# Reading an antibody interface on 7,8-dihydroneopterin aldolase

The surface this antibody Fv covers on 7,8-dihydroneopterin aldolase, from Actinomycetota, includes a short, charged helix, neighbouring strands and a long loop containing prolines and glutamines. All structures and outcomes here are computed, so each verdict comes from a prediction rather than an experiment.

Target sequence: MDEIRLRGLTVTGHHGVFEQEKREGQPFVIDATLGVDTREAARTDHLGDTVDYGALADELAEIVAGPSFDLIETLAERLAETALELAGVQWVEIVVHKPQAPIARQFADVAVKIRRERS

Starting antibody: VH: QVQLQQPGAEVVKPGASVRLSCKASGYTFTKSDTNWVKQRPGQGLEWIGNIYPGVGLTNHNEKFKSKATLTADTSSSTAYMQLSSLTSDDSAVYYCARGQPGNFALDYWGQGTTLTVSS VL: DVQMTQSPASLSVSVGETVTITCRASENIGFLLAWYQQKQGKSPQLLVYAADNLAAGVPSRFSGSGSGTQYSLKINSLQSEDFGSYYCQHAFFSSSTFGSGTKLEIK

Numbering runs sequentially along each chain, without a standard antibody scheme. Antibody residues are marked VH or VL, and unmarked residues belong to the target. Each variant is built on and compared with the current lead, initially the starting antibody.

## Variant 1

What happens with V to D at VH position 55 and S to K at VL position 94?

Result: Computed binding goes down sharply. In the current lead, VH V55 grazes T10, while VL S94 in CDR-L3 hydrogen bonds to the helix residue E24, partly through backbone. Lysine might seem a good partner for glutamate, but its length may disrupt this close fit. The variant cannot be placed reliably, so neither change can be singled out.

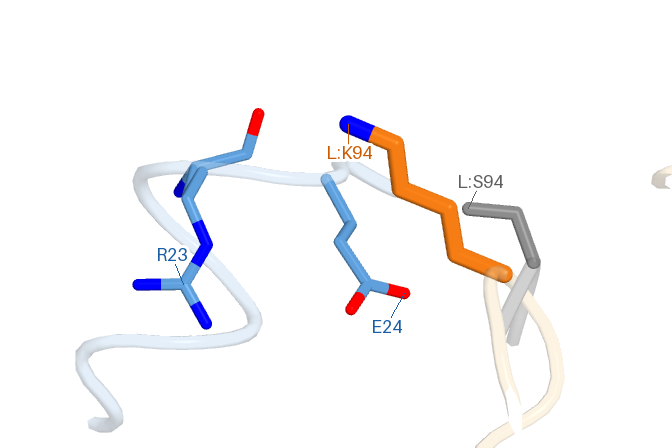
S to K at VL position 94 near target R23 and E24, laid onto the earlier pose, with the old side chain gray, the new one orange and target residues blue. Throughout, dashed lines are the polar contacts of just the one model drawn; the description keeps to bonds found in a majority of the models.

## Variant 2

How does the antibody fare with F to Y at VL position 31 and F to H at VL position 92?

Result: It is predicted to bind far more weakly. VL F31 in CDR-L1 lies against F18 and the loop stretch P102 to A104, and VL F92 covers Q20, E21 and E24 on the helix. Both replacements are more polar, which may weaken this packing, but the new pose is too uncertain to tell.

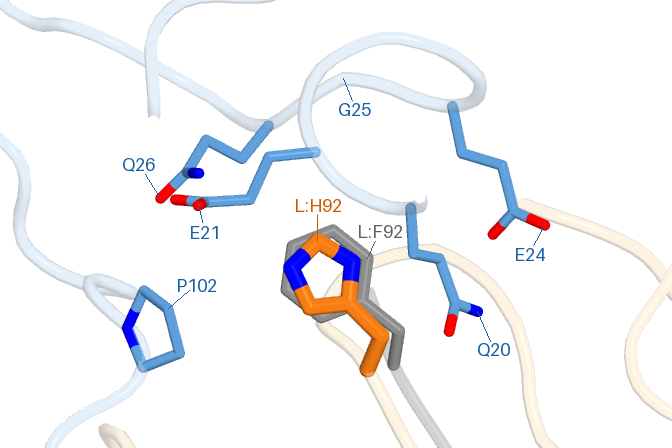
F to H at VL position 92, with target Q20, E21, E24 and P102.

## Variant 3

What follows from P to A at VH position 101, G to K at VH position 102, F to G at VL position 31 and S to W at VL position 94?

Result: The set is expected to hurt greatly, and no dependable pose emerges. It removes the ring of VL F31 and puts bulk where small residues hydrogen bond: VH G102 to Q100, and VL S94 to E24. VH P101 has only light contacts, though its rigidity may shape CDR-H3.

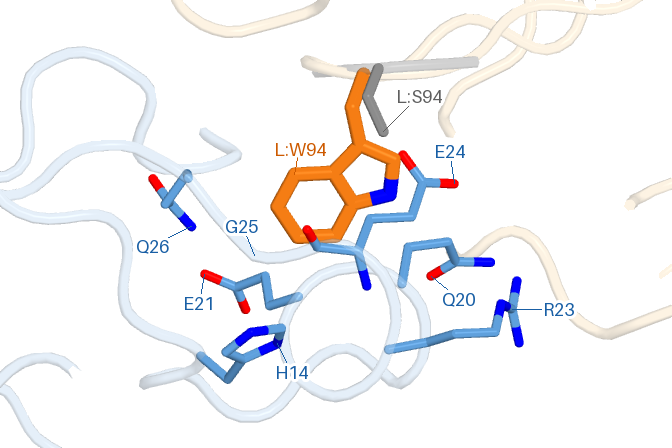
S to W at VL position 94, laid onto the earlier pose near target R23, E24 and G25.

## Variant 4

What is the effect of L to M at VH position 57, N to D at VH position 103, G to E at VL position 30 and N to I at VL position 53?

Result: Computed binding goes down. The original residues only skim the target: VH L57 at T12, VH N103 at I103, VL G30 at F18, and VL N53 at A104 and R105. The variant has no reliable placement, and these faint contacts do not explain why.

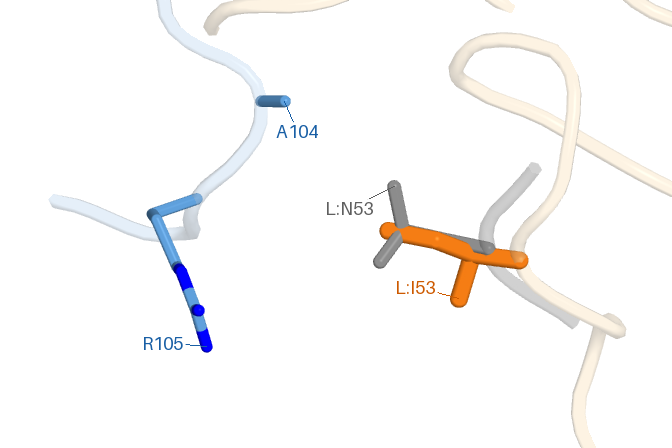
N to I at VL position 53, beside target A104 and R105.

## Variant 5

What comes of G to D at VH position 102 and S to H at VL position 95?

Result: Predicted binding is much weaker, with the pose left uncertain. In the current lead, VH G102 makes a backbone hydrogen bond with Q100, and VL S95 bonds to E24. Aspartate may crowd the target loop, while histidine may not reproduce the geometry of serine's hydroxyl.

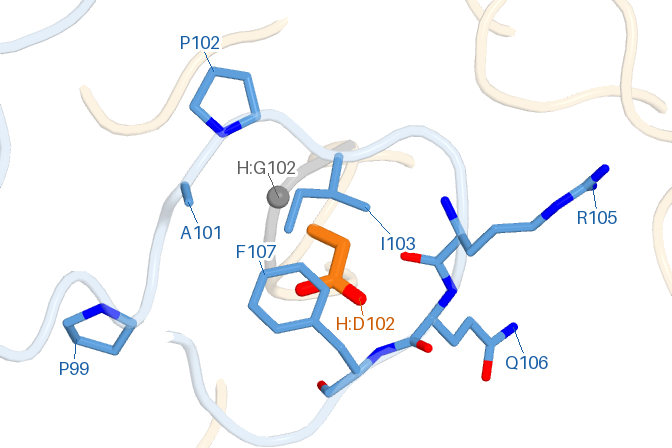
G to D at VH position 102, laid onto the earlier pose near target P99, P102, I103 and F107.

## Variant 6

How do G to W at VH position 102 and F to Y at VL position 92 turn out?

Result: The pair is expected to hurt badly. Tryptophan puts the largest side chain where glycine approaches Q100, and tyrosine adds a hydroxyl to the ring covering the helix. Without a trustworthy pose, crowding at either site remains a guess.

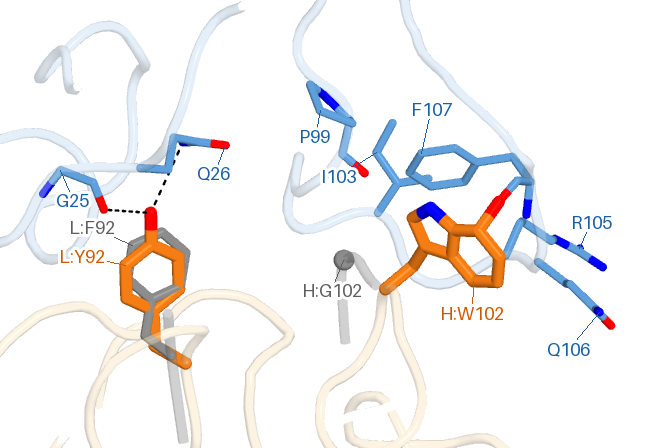
G to W at VH position 102 and F to Y at VL position 92, with target Q26, P99, I103 and F107.

## Variant 7

What happens with just L to M at VH position 57 and G to E at VL position 30?

Result: Computed binding goes up, and this becomes the current lead. VL E30 rests against F18, which glycine only brushed, plausibly using the nonpolar stem of its side chain. VH M57 in CDR-H2 lightly reaches P27 as well as T12. Variant 4 also contains both changes, so its loss points to one or both of its other two.

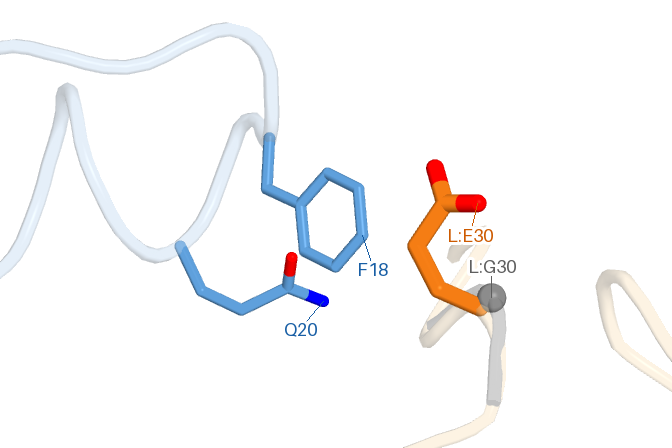
G to E at VL position 30, with target F18 and Q20.

## Variant 8

What do K to S at VH position 31 and N to P at VH position 103 do?

Result: The antibody is predicted to bind more tightly, and both changes carry forward. VH P103 meets Q106, where asparagine only grazed I103. VH G102 trades its bond to Q100 for a backbone-to-backbone bond with I103, VH Y52 settles against Q100, and VH Q100 contacts target Q106. Proline may hold CDR-H3 in a suitable shape. VH position 31 makes no lasting contact either way, but an indirect contribution is possible.

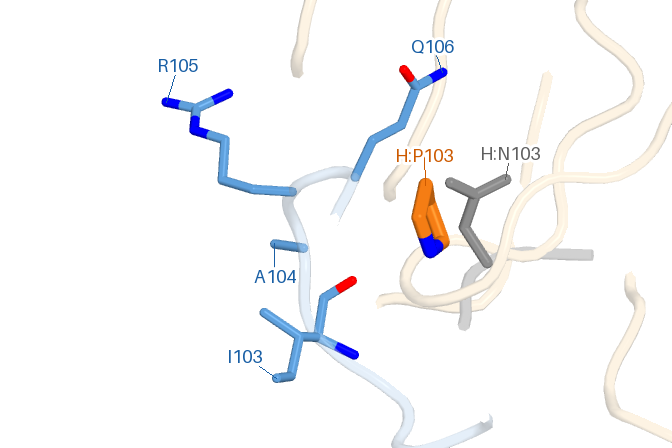
N to P at VH position 103, beside target I103, A104, R105 and Q106.

## Variant 9

What about G to W at VH position 102, together with E to N at VL position 27, F to T at VL position 92 and F to Y at VL position 93?

Result: Computed binding falls steeply, and the pose is unresolved. Asparagine cannot keep the salt bridge between VL E27 and R23, and threonine lacks the broad face of VL F92. The changes also touch the VH G102 bond to I103 and the ring lying over Q26, P27 and Q100, so blame cannot be assigned.

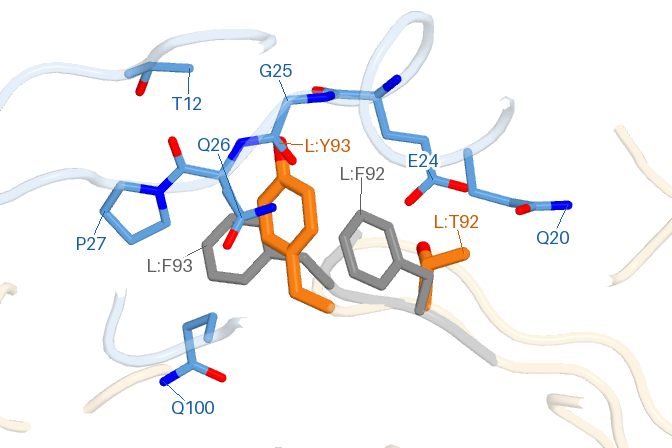
F to T at VL position 92 and F to Y at VL position 93, laid onto the earlier pose near target E24, Q26, P27 and Q100.

## Variant 10

How does the design respond to F to S at VL position 93 and S to N at VL position 94?

Result: It is predicted to bind much more weakly. VL S93 only skims Q26, P27 and Q100, which phenylalanine covered. VL N94 still contacts E24 and bonds to its backbone. VL E27 and VL N28 lose hydrogen bonds to Q20, although VL H90 gains one. The missing ring is a plausible cause, but it is not tested alone.

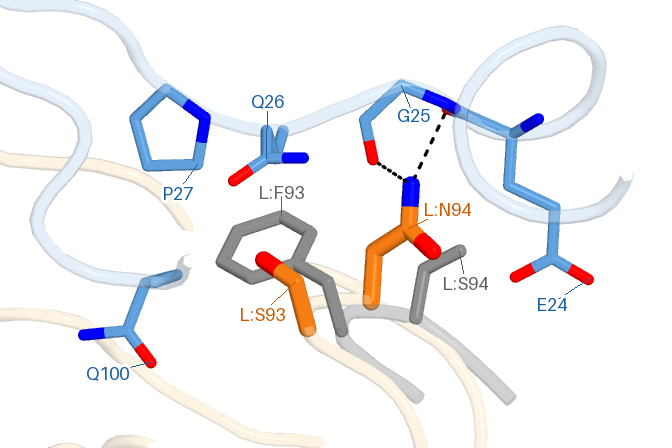
F to S at VL position 93 and S to N at VL position 94, with target E24, Q26, P27 and Q100.

## Variant 11

What follows from S to F at VH position 32, D to S at VH position 33, V to F at VH position 55 and L to F at VL position 32?

Result: These changes are expected to help, and the variant takes over as the current lead. VH F32 in CDR-H1 reaches Q106, which serine did not. VH F55 spreads across T10, P27 and P99, where valine just brushed T10, and VL F32 adds P102 to its contact with F18. VH position 33 stays out of steady contact.

VH Q100 now hydrogen bonds to target Q106, while VH F104 leaves target Q100 and VL E27 lacks a bond to Q20. Flat rings suit proline and amide surfaces, which may explain the gain, though the credit belongs to the set.

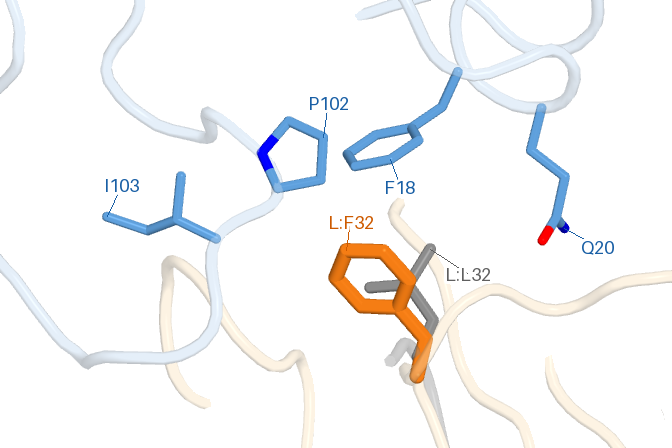
L to F at VL position 32, with target F18, Q20, P102 and I103.

## Variant 12

What is the outcome of G to K at VH position 102, I to V at VL position 29, E to L at VL position 30 and F to G at VL position 92?

Result: Computed binding goes down a long way, with no credible placement. Glycine strips away the VL F92 ring that covers the helix and P102, and lysine may obstruct the backbone pairing with I103. The other changes alter the VL E30 contact with F18 and the faint VL I29 contact with Q20.

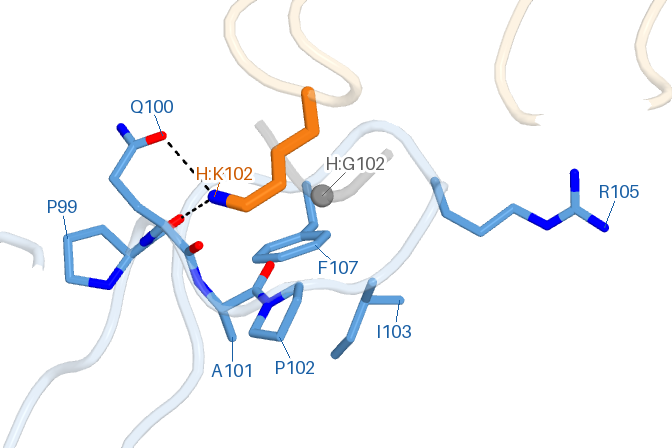
G to K at VH position 102, among target P99, Q100, P102, I103 and F107.

## Variant 13

What happens with P to S at VH position 101, F to L at VL position 32, Y to W at VL position 49 and S to Y at VL position 94?

Result: The combination is expected to hurt severely. In the current lead, VH P101 leans on Q106, VL F32 spans F18 and P102, the framework residue VL Y49 hydrogen bonds to R105, and VL S94 bonds to E24. Any of these could suffer, and the uncertain pose cannot show which.

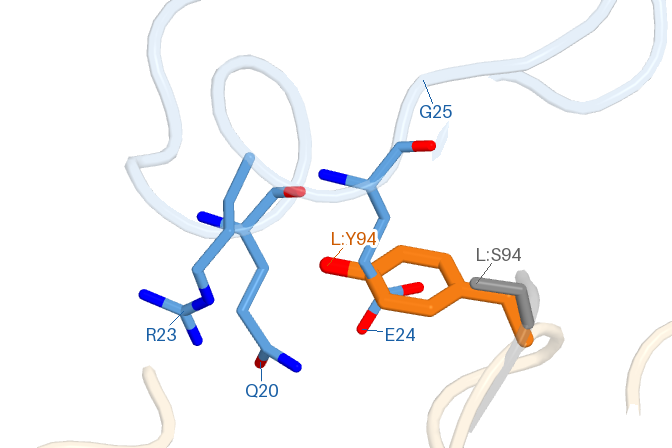
S to Y at VL position 94, laid onto the earlier pose near target R23, E24 and G25.

## Variant 14

How do F to W at VH position 55 and I to L at VL position 29 fare?

Result: The variant is predicted to bind far more weakly. VH W55 keeps P99 and reaches V29 but gives up T10 and P27, while VL L29 loses the light touch on Q20. The hydrogen bonds from VH G102 to I103 and VL H90 to Q20 also disappear, suggesting that these conservative changes shift the wider fit.

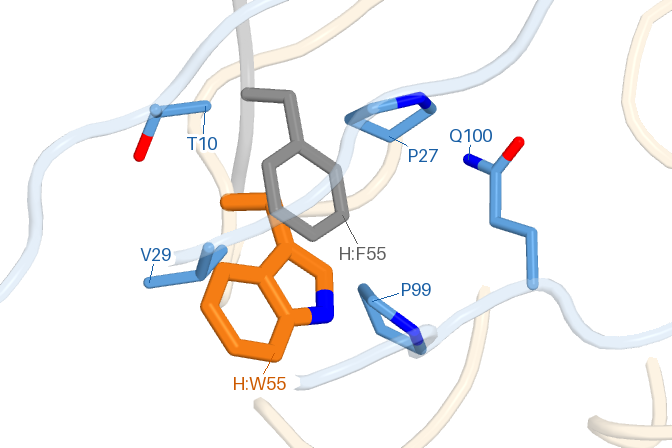
F to W at VH position 55, with target T10, P27, V29 and P99.

## Variant 15

What comes of F to S at VH position 32 and E to G at VL position 30?

Result: Computed binding drops sharply. Both positions return to their starting residues and lose their partners, Q106 and F18 respectively. VH Q100 still touches target Q106 but no longer hydrogen bonds to it. The small residues seem unable to reach these parts of the surface.

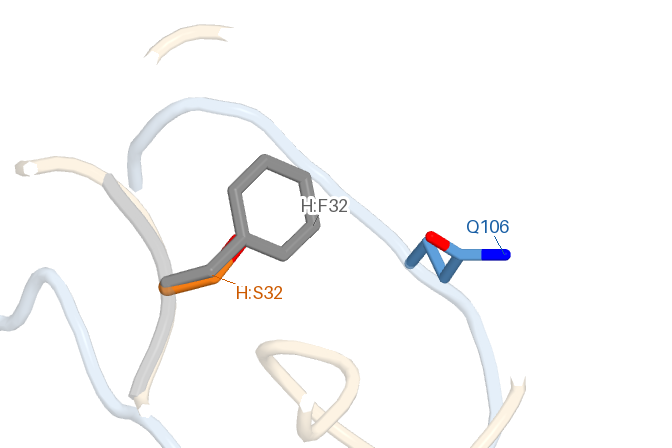
F to S at VH position 32, beside target Q106.

## Variant 16

What is the effect of F to W at VH position 55, F to M at VH position 104, F to Y at VL position 31 and F to I at VL position 93?

Result: The changes are expected to hurt. VH M104 retains P102, and VL Y31 retains F18, I103 and A104. VH W55 exchanges T10 for V29, while VL I93 keeps Q26 and gains P102 but loses P27 and Q100. These last two changes are the likelier causes, as neither preserves the coverage of phenylalanine.

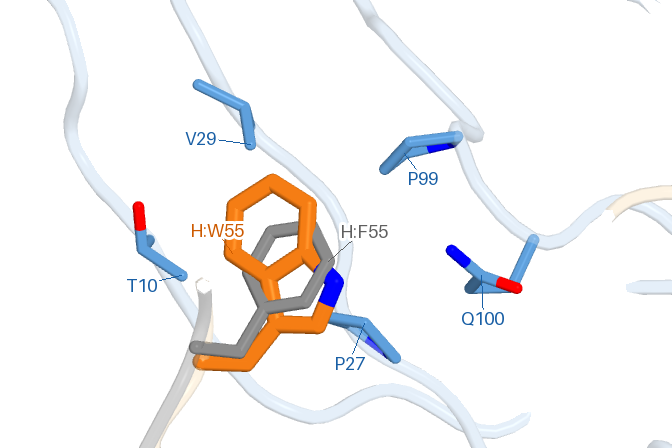
F to W at VH position 55, among target T10, P27, V29, P99 and Q100.

## Variant 17

What happens with F to S at VH position 32 and P to D at VH position 103?

Result: Predicted binding is far weaker. VH S32 loses Q106, and VH D103 only skims I103 and A104, where proline sat against A104 and R105. VH Q100 and VH P101 lose their interactions with target Q106, and VH Y52 leaves target Q100. New CDR-L1 contacts apparently cannot compensate. Aspartate forms no salt bridge with the nearby R105, suggesting that shape matters more than charge here.

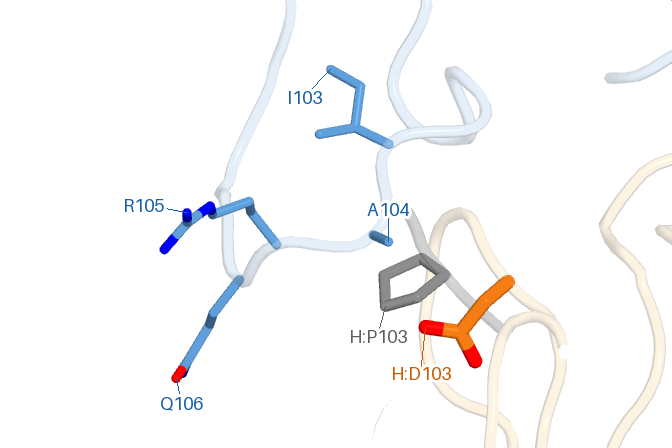
P to D at VH position 103, with target I103, A104, R105 and Q106.

## What this target wants from a binder

The best design is variant 11, which also carries the changes from variants 7 and 8. It has a confidently modelled interface and is predicted to bind far more tightly than the starting antibody.

Final antibody: VH: QVQLQQPGAEVVKPGASVRLSCKASGYTFTSFSTNWVKQRPGQGLEWIGNIYPGFGMTNHNEKFKSKATLTADTSSSTAYMQLSSLTSDDSAVYYCARGQPGPFALDYWGQGTTLTVSS VL: DVQMTQSPASLSVSVGETVTITCRASENIEFFLAWYQQKQGKSPQLLVYAADNLAAGVPSRFSGSGSGTQYSLKINSLQSEDFGSYYCQHAFFSSSTFGSGTKLEIK

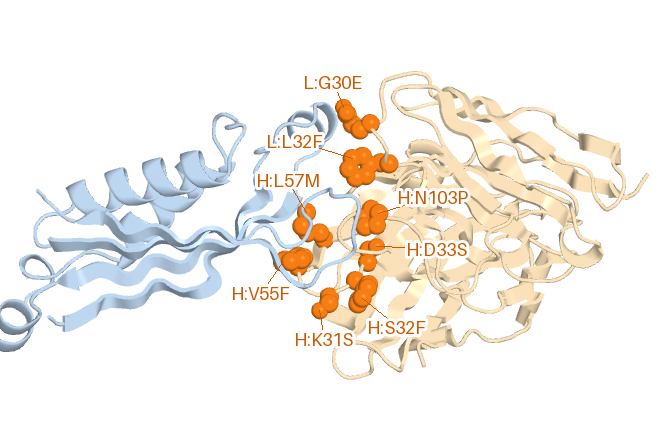
The whole final complex, with the target pale blue, the antibody pale orange and side chains that differ from the start as orange spheres.

Because the changes come in groups, advice on single positions is inference. On the helix, the predictions favor VL F92 as a cover, with specific polar partners around it: VL E27 for R23, VL H90 for Q20, and small serines at VL positions 94 and 95 for E24.

Over the strands and loops, they favor phenylalanine. VL F31 and VL F32 join VL E30 around F18, VL F93 and VH F55 share P27, VH F104 meets P102, and VH F32 reaches Q106. In CDR-H3, they favor glycine flanked by prolines at VH positions 101 to 103, allowing backbone pairing with I103. VL Y49 and VL N53 supply hydrogen bonds to R105.

The predictions argue against adding a side chain at VH position 102, enlarging VL S94, or replacing VL F92 or VL F93. They also disfavor tryptophan at VH position 55, serine in place of VH F32, and aspartate at VH position 103.